# Substitutions in a nanobody against a peptidase A2 domain

The target is a peptidase A2 domain-containing protein from Chloroflexota.

Target sequence: MTAIYTFNYDTSYNPSIPSVDLEIGPALGEMAMELKAVVDSGADASLVPIHYLQQLGARRSRKAWMRGTTGERVLVDLYAVAIRIGPYQQGLLDVVGTTIDDEVIIGRDVLNHLTVTLNGPASVVELLA

Starting nanobody, numbered sequentially along the chain: EVQLVESGGGLVQPGGSLRLSCAASGRTDFGRSNGWFRQAPGKGRELVASIISKDGLTYYPDSVEGRFTISRDNAKRMVYLQMNSLRAEDTAVYYCAAKDRRYRHGHLYYWGQGTQVTVSS

Co-folded model of the target and the binder:
Amino acid sequence: MTAIYTFNYDTSYNPSIPSVDLEIGPALGEMAMELKAVVDSGADASLVPIHYLQQLGARRSRKAWMRGTTGERVLVDLYAVAIRIGPYQQGLLDVVGTTIDDEVIIGRDVLNHLTVTLNGPASVVELLA
Amino acid sequence: EVQLVESGGGLVQPGGSLRLSCAASGRTDFGRSNGWFRQAPGKGRELVASIISKDGLTYYPDSVEGRFTISRDNAKRMVYLQMNSLRAEDTAVYYCAAKDRRYRHGHLYYWGQGTQVTVSS
């Protein structure tokens, strides 16, 4: 027997985009803010604008190379955070801090731990627990 | 296509102030987030200010925090960088940038041509 957790698509996009409510805080700390996060199975890593990471006081853990959409290599900063999405909680996750960006992206580093359904007709994301 | 044009650079004494402006032209404005980068000779391009339009939230690295202020005027289609208490190490070409929303995962931005800021006694 499993529970289904649902989140509305983000209608600020046209067409609307699959999203979840993400609780986020500094690693090993308490959740400090809730953000709307885009579900993106095409992303290797989760991305968070550095504006939010700065407000959380999240510590930069290390640098890493990422491959951009056009194949370019970009050196990025990783920040250690804690997250919660419905029943799923991860106390230590390295996210990419993005500079000129307003999107929070949940990528495969998180999604591969979840059973996720994109229910387009209902415009919701469903998580199985 | 988005074109960004910076202005307001120049020569200023240490401790002085400058206000940089960035105008967006064409059919689109600055989108949902914007920033200023700078590049000193022999160094990489570094972020000095960024703003999220949705909530007005700003970010500054420690090197300029308290001295630089980014702001945005949607009605005039302008982004500004107020630079106060300027130091010699602030000497650089300053670039206005906006996110290219066609590329969610990359660091692909629209850039302006740059404006020179020189802080010298």

The structures and binding effects described here, however plausible, are computed predictions rather than measurements.

## 1. R104->T

With R104->T in CDR3, predicted binding is much weaker. The arginine lies against target E103 and I105 and forms a salt bridge with E103. Threonine has neither that reach nor that charge, which may be why the variant cannot be placed reliably. The starting sequence remains the working design.

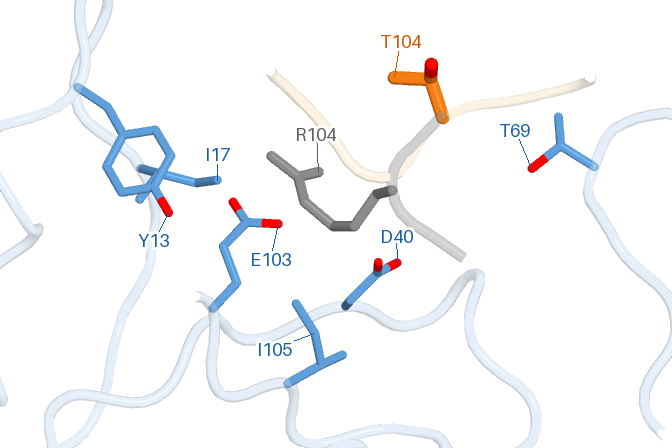
R104->T, overlaid on the earlier pose near target E103 and I105, with the old side chain gray, the new one orange and target residues blue. These views use one predicted model apiece and draw its polar contacts as dashes; some don't hold up in repeat predictions, and the text doesn't count them.

## 2. R32->F

R32->F, in CDR1, is strongly disfavored by the calculation. R32 rests against target D102 and pairs its charge with both D102 and E103. A phenyl ring offers these carboxylates no counter-charge, a likely reason that no dependable binding mode emerges.

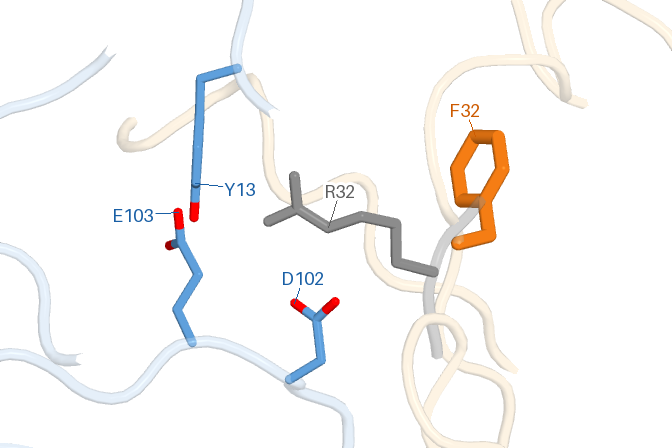
R32->F, overlaid on the earlier pose beside target D102 and E103.

## 3. A97->P

A97->P, at the base of CDR3, makes the modelled interaction stronger. Alanine only grazes target I100, whereas proline sits against it, although binder K99 loses its own contact there. The ring probably adds useful hydrophobic packing and may also stiffen the loop. This variant becomes the working design.

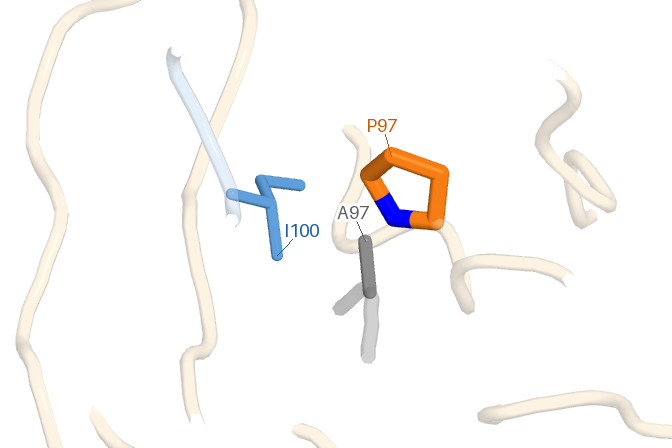
A97->P next to target I100.

## 4. P97->M

The predicted effect of P97->M at the same CDR3 position is negative. Methionine still meets target I100, but the pose shifts. Binder R32 loses its salt bridge to target E103, and binder S33 stops packing against I100 and moves its backbone-directed hydrogen bond from D101 to I100. New contacts with target P49 and Y52 apparently do not compensate. The site seems to prefer a compact residue, and proline stays.

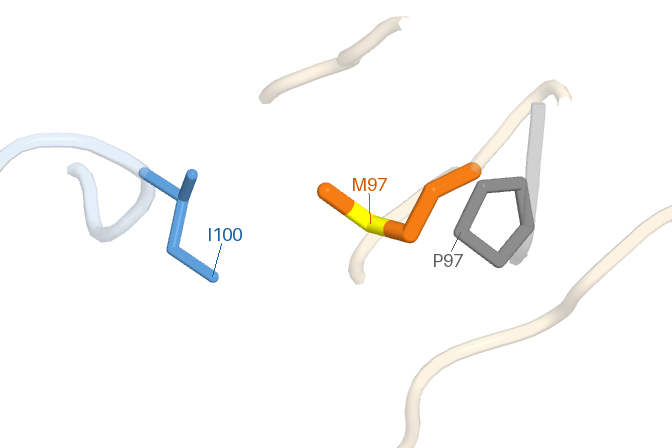
P97->M at target I100, with the old binder overlaid on the new pose.

## 5. L57->I

After L57->I in CDR2, the nanobody is far less likely to bind, by the model. Leucine covers H51, Y52 and Q55 on a target helix; isoleucine keeps the first two but misses Q55. These side chains are isomers, so shape probably matters, though one lost contact hardly explains so large a drop.

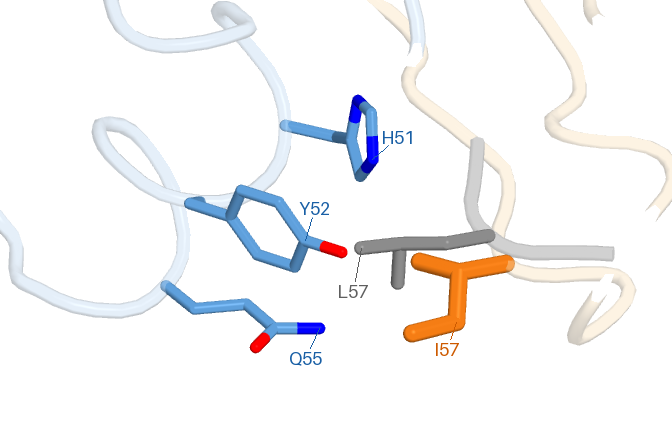
L57->I against target H51, Y52 and Q55.

## 6. Y103->F

Y103->F, in CDR3, leaves predicted binding about the same. Both rings lie against target T69 and T70, and binder H105 picks up a contact with target L47. The tyrosine hydroxyl appears dispensable, but without a gain the working design keeps Y103.

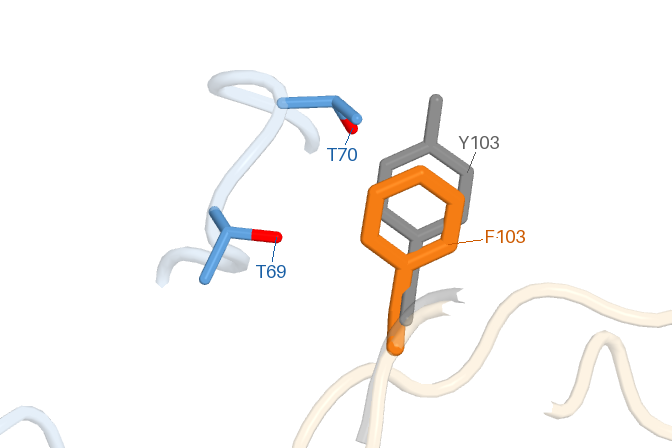
Y103->F beside target T69 and T70.

## 7. S33->Y

The modelled interaction gets much weaker with S33->Y in CDR1. The serine fits against target I100 and D101 and hydrogen-bonds to the D101 backbone. Tyrosine leaves the binding geometry uncertain, presumably because its ring is too large for such a close approach.

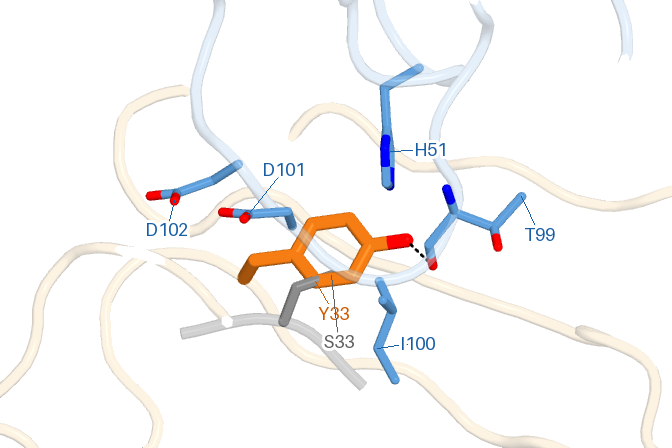
S33->Y near target I100 and D101.

## 8. S50->L

For S50->L in CDR2, the predicted effect is strongly negative. S50 nestles against target H51 and hydrogen-bonds to both that residue and the backbone of target T99. Leucine adds bulk and removes the hydroxyl, either of which could explain why the model finds no convincing arrangement.

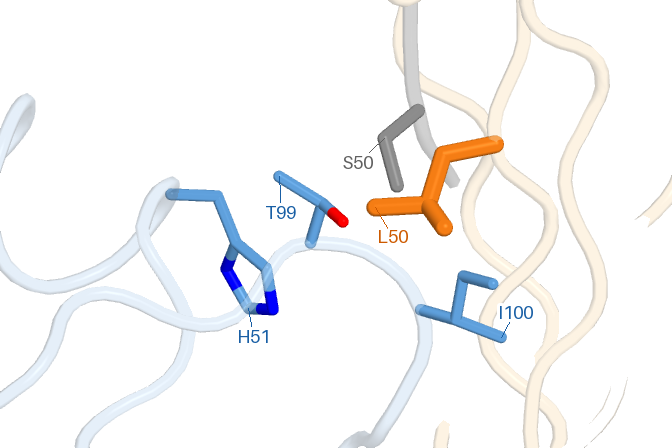
S50->L near target H51, T99 and I100.

## 9. R104->S

R104->S, in CDR3, is disfavored by the calculation. The salt bridge to target E103 and the packing against E103 and I105 disappear. Serine merely brushes target T69, which binder Y103 no longer contacts. Both short replacements point to a need for arginine's length and charge, though the contacts do not show why serine costs less than threonine.

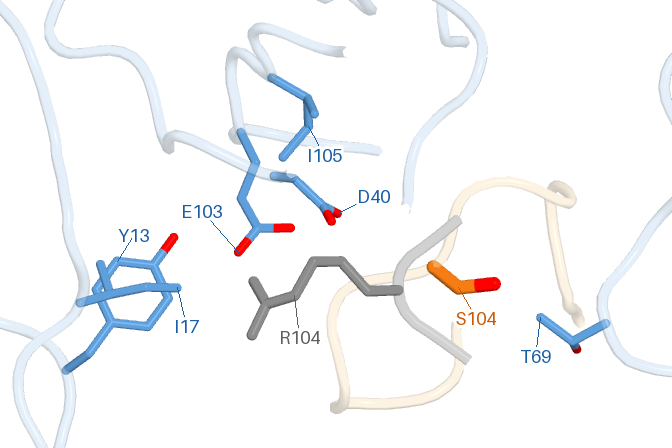
R104->S near target T69, E103 and I105.

## 10. Y103->I

Predicted binding is essentially unchanged by Y103->I in CDR3. Tyrosine's packing against target T69 and T70 shrinks to a glancing contact with T69. Together with the phenylalanine variant, this suggests that the ring contributes little. The substitution is not carried forward.

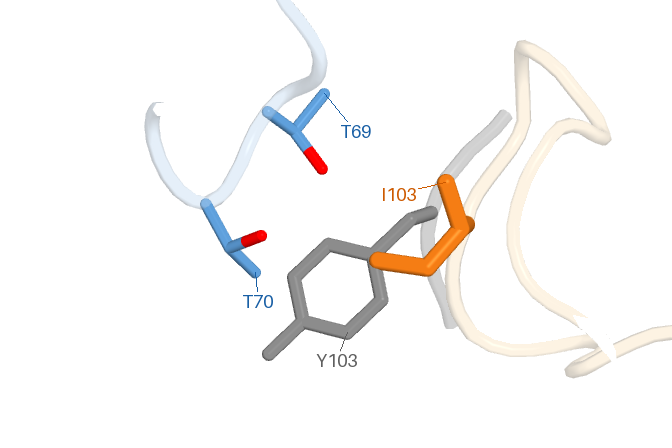
Y103->I beside target T69 and T70.

## 11. R32->Y

R32->Y, in CDR1, makes the nanobody less likely to bind, by the model. The salt bridges to target D102 and E103 vanish, tyrosine finds no lasting partner, and binder S33 loses its hold on target I100 and D101. Binder N34, S53 and Y109 form new hydrogen bonds along that target loop, perhaps softening the loss relative to phenylalanine. Neither aromatic residue seems able to replace the positive charge.

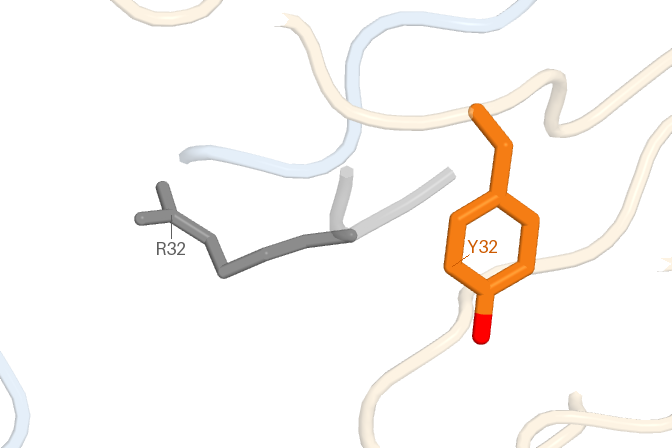
R32->Y, with the old binder overlaid on the new pose and no target residue close enough to draw.

## 12. L57->F

With L57->F in CDR2, the modelled interaction gets far weaker. Leucine's fit against target H51, Y52 and Q55 gives way to a complex that cannot be modelled with confidence. Phenylalanine is also hydrophobic, so its larger, flat ring is the likely problem.

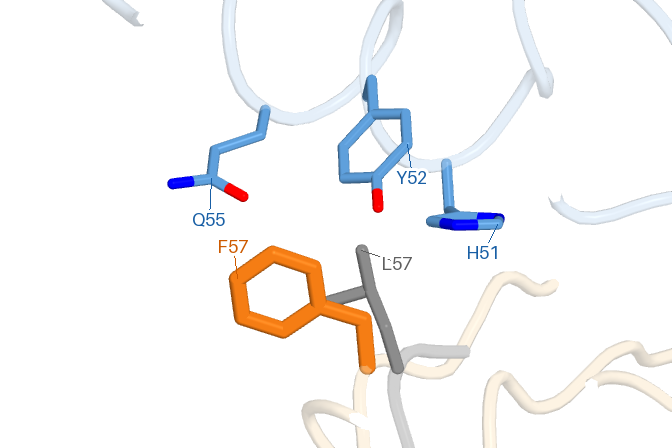
L57->F near target H51, Y52 and Q55.

## 13. L57->D

The calculation heavily disfavors L57->D in CDR2. Aspartate would put a charge where leucine meets target H51, Y52 and Q55, and no trustworthy placement results. Taken with isoleucine and phenylalanine, this suggests the helix needs both leucine's nonpolar surface and its particular shape.

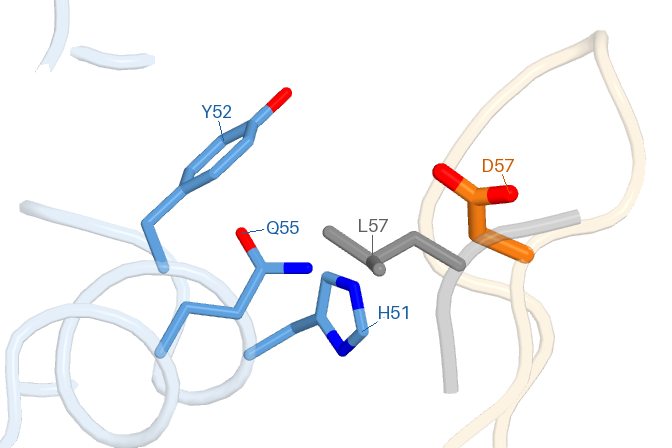
L57->D near target H51, Y52 and Q55.

## 14. Y109->S

The predicted effect of Y109->S in CDR3 is about neutral. Tyrosine hydrogen-bonds to target T99 and leans on I100, while serine makes no persistent contact. Neighbors may make up the difference: binder L108 reaches I100, H107 hydrogen-bonds to target E72, and H105 meets target L47. The working design retains Y109.

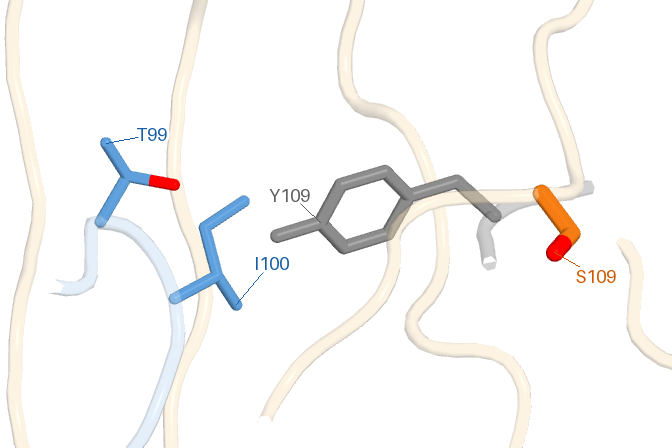
Y109->S near target T99 and I100.

## 15. I52->S

Predicted binding falls sharply with I52->S in CDR2. Isoleucine spans target H51, Y52 and D102. Serine keeps H51, loses Y52 and hydrogen-bonds to D102, which binder S53 and K54 now engage too. Meanwhile, binder R32 loses both salt bridges, to D102 and E103. The added hydrogen bonds appear to be a poor trade for hydrophobic packing and charge pairing.

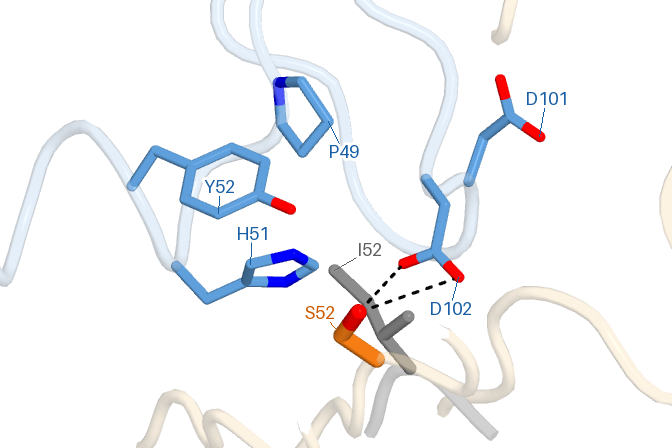
I52->S among target H51, Y52 and D102.

## 16. L108->E

L108->E, in CDR3, is favored by the calculation. Leucine only skims target T70 and E72, and glutamate brings a like charge near E72, which would ordinarily be repulsive. Binder H105 gains contact with target L47, but it also does so in the neutral Y103->F and Y109->S variants. The contacts therefore do not explain the improvement. E108 joins P97 in the working design.

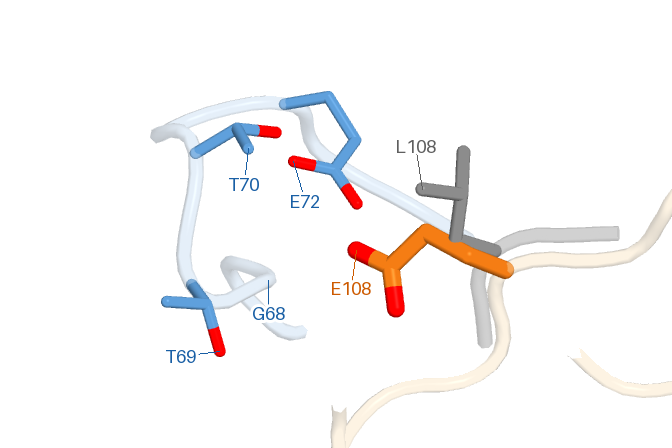
L108->E near target T70 and E72.

## 17. Y59->T

Y59->T, in CDR2, leaves predicted binding much weaker. The tyrosine lies across I50, H51 and Q54 of the target helix. Threonine is probably too small to cover that surface, and the model cannot settle on a bound orientation. Y59 stays.

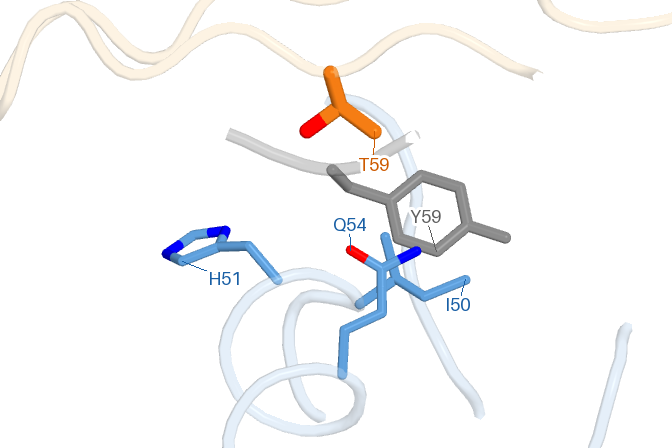
Y59->T near target I50, H51 and Q54.

## The resulting design

The best design overall carries A97->P + L108->E. Its predicted binding is much stronger than that of the starting nanobody, and its interface is modelled with confidence.

Final sequence: EVQLVESGGGLVQPGGSLRLSCAASGRTDFGRSNGWFRQAPGKGRELVASIISKDGLTYYPDSVEGRFTISRDNAKRMVYLQMNSLRAEDTAVYYCPAKDRRYRHGHEYYWGQGTQVTVSS

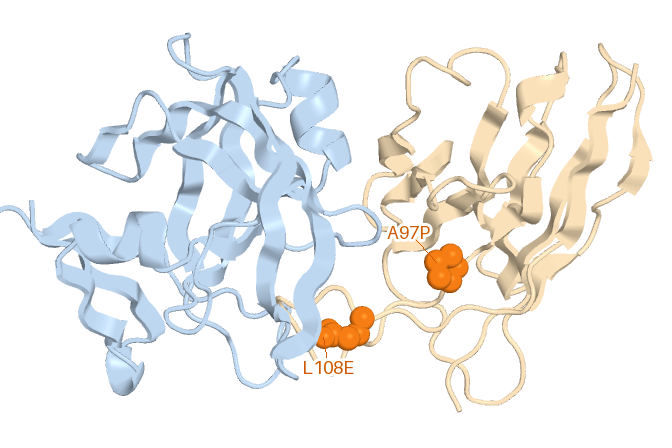
The final complex, with the target pale blue, the binder pale orange and the side chains from A97->P + L108->E as orange spheres.

## What this target wants from a binder

The predictions favor long, positively charged side chains facing target D102 and E103, supplied by binder R32 and R104. Aromatic replacements at 32 and short polar ones at 104 all weaken the modelled interaction.

Against the target helix around H51, they favor close-fitting hydrophobic and aromatic residues: binder I52, L57 and Y59. Avoid shrinking 52 or 59 to a small polar residue, and avoid changing the branching, size or charge at 57.

Along target T99 to D101, the calculation prefers compact residues. Binder S33 and S50 hydrogen-bond to the target backbone and do not tolerate the bulkier residues tried, while proline at binder position 97 suits target I100 better than alanine or methionine.

Binder positions 103 and 109 look more forgiving. Glutamate at 108 is favored over leucine for reasons that remain unclear, so it is no general argument for placing like charges together.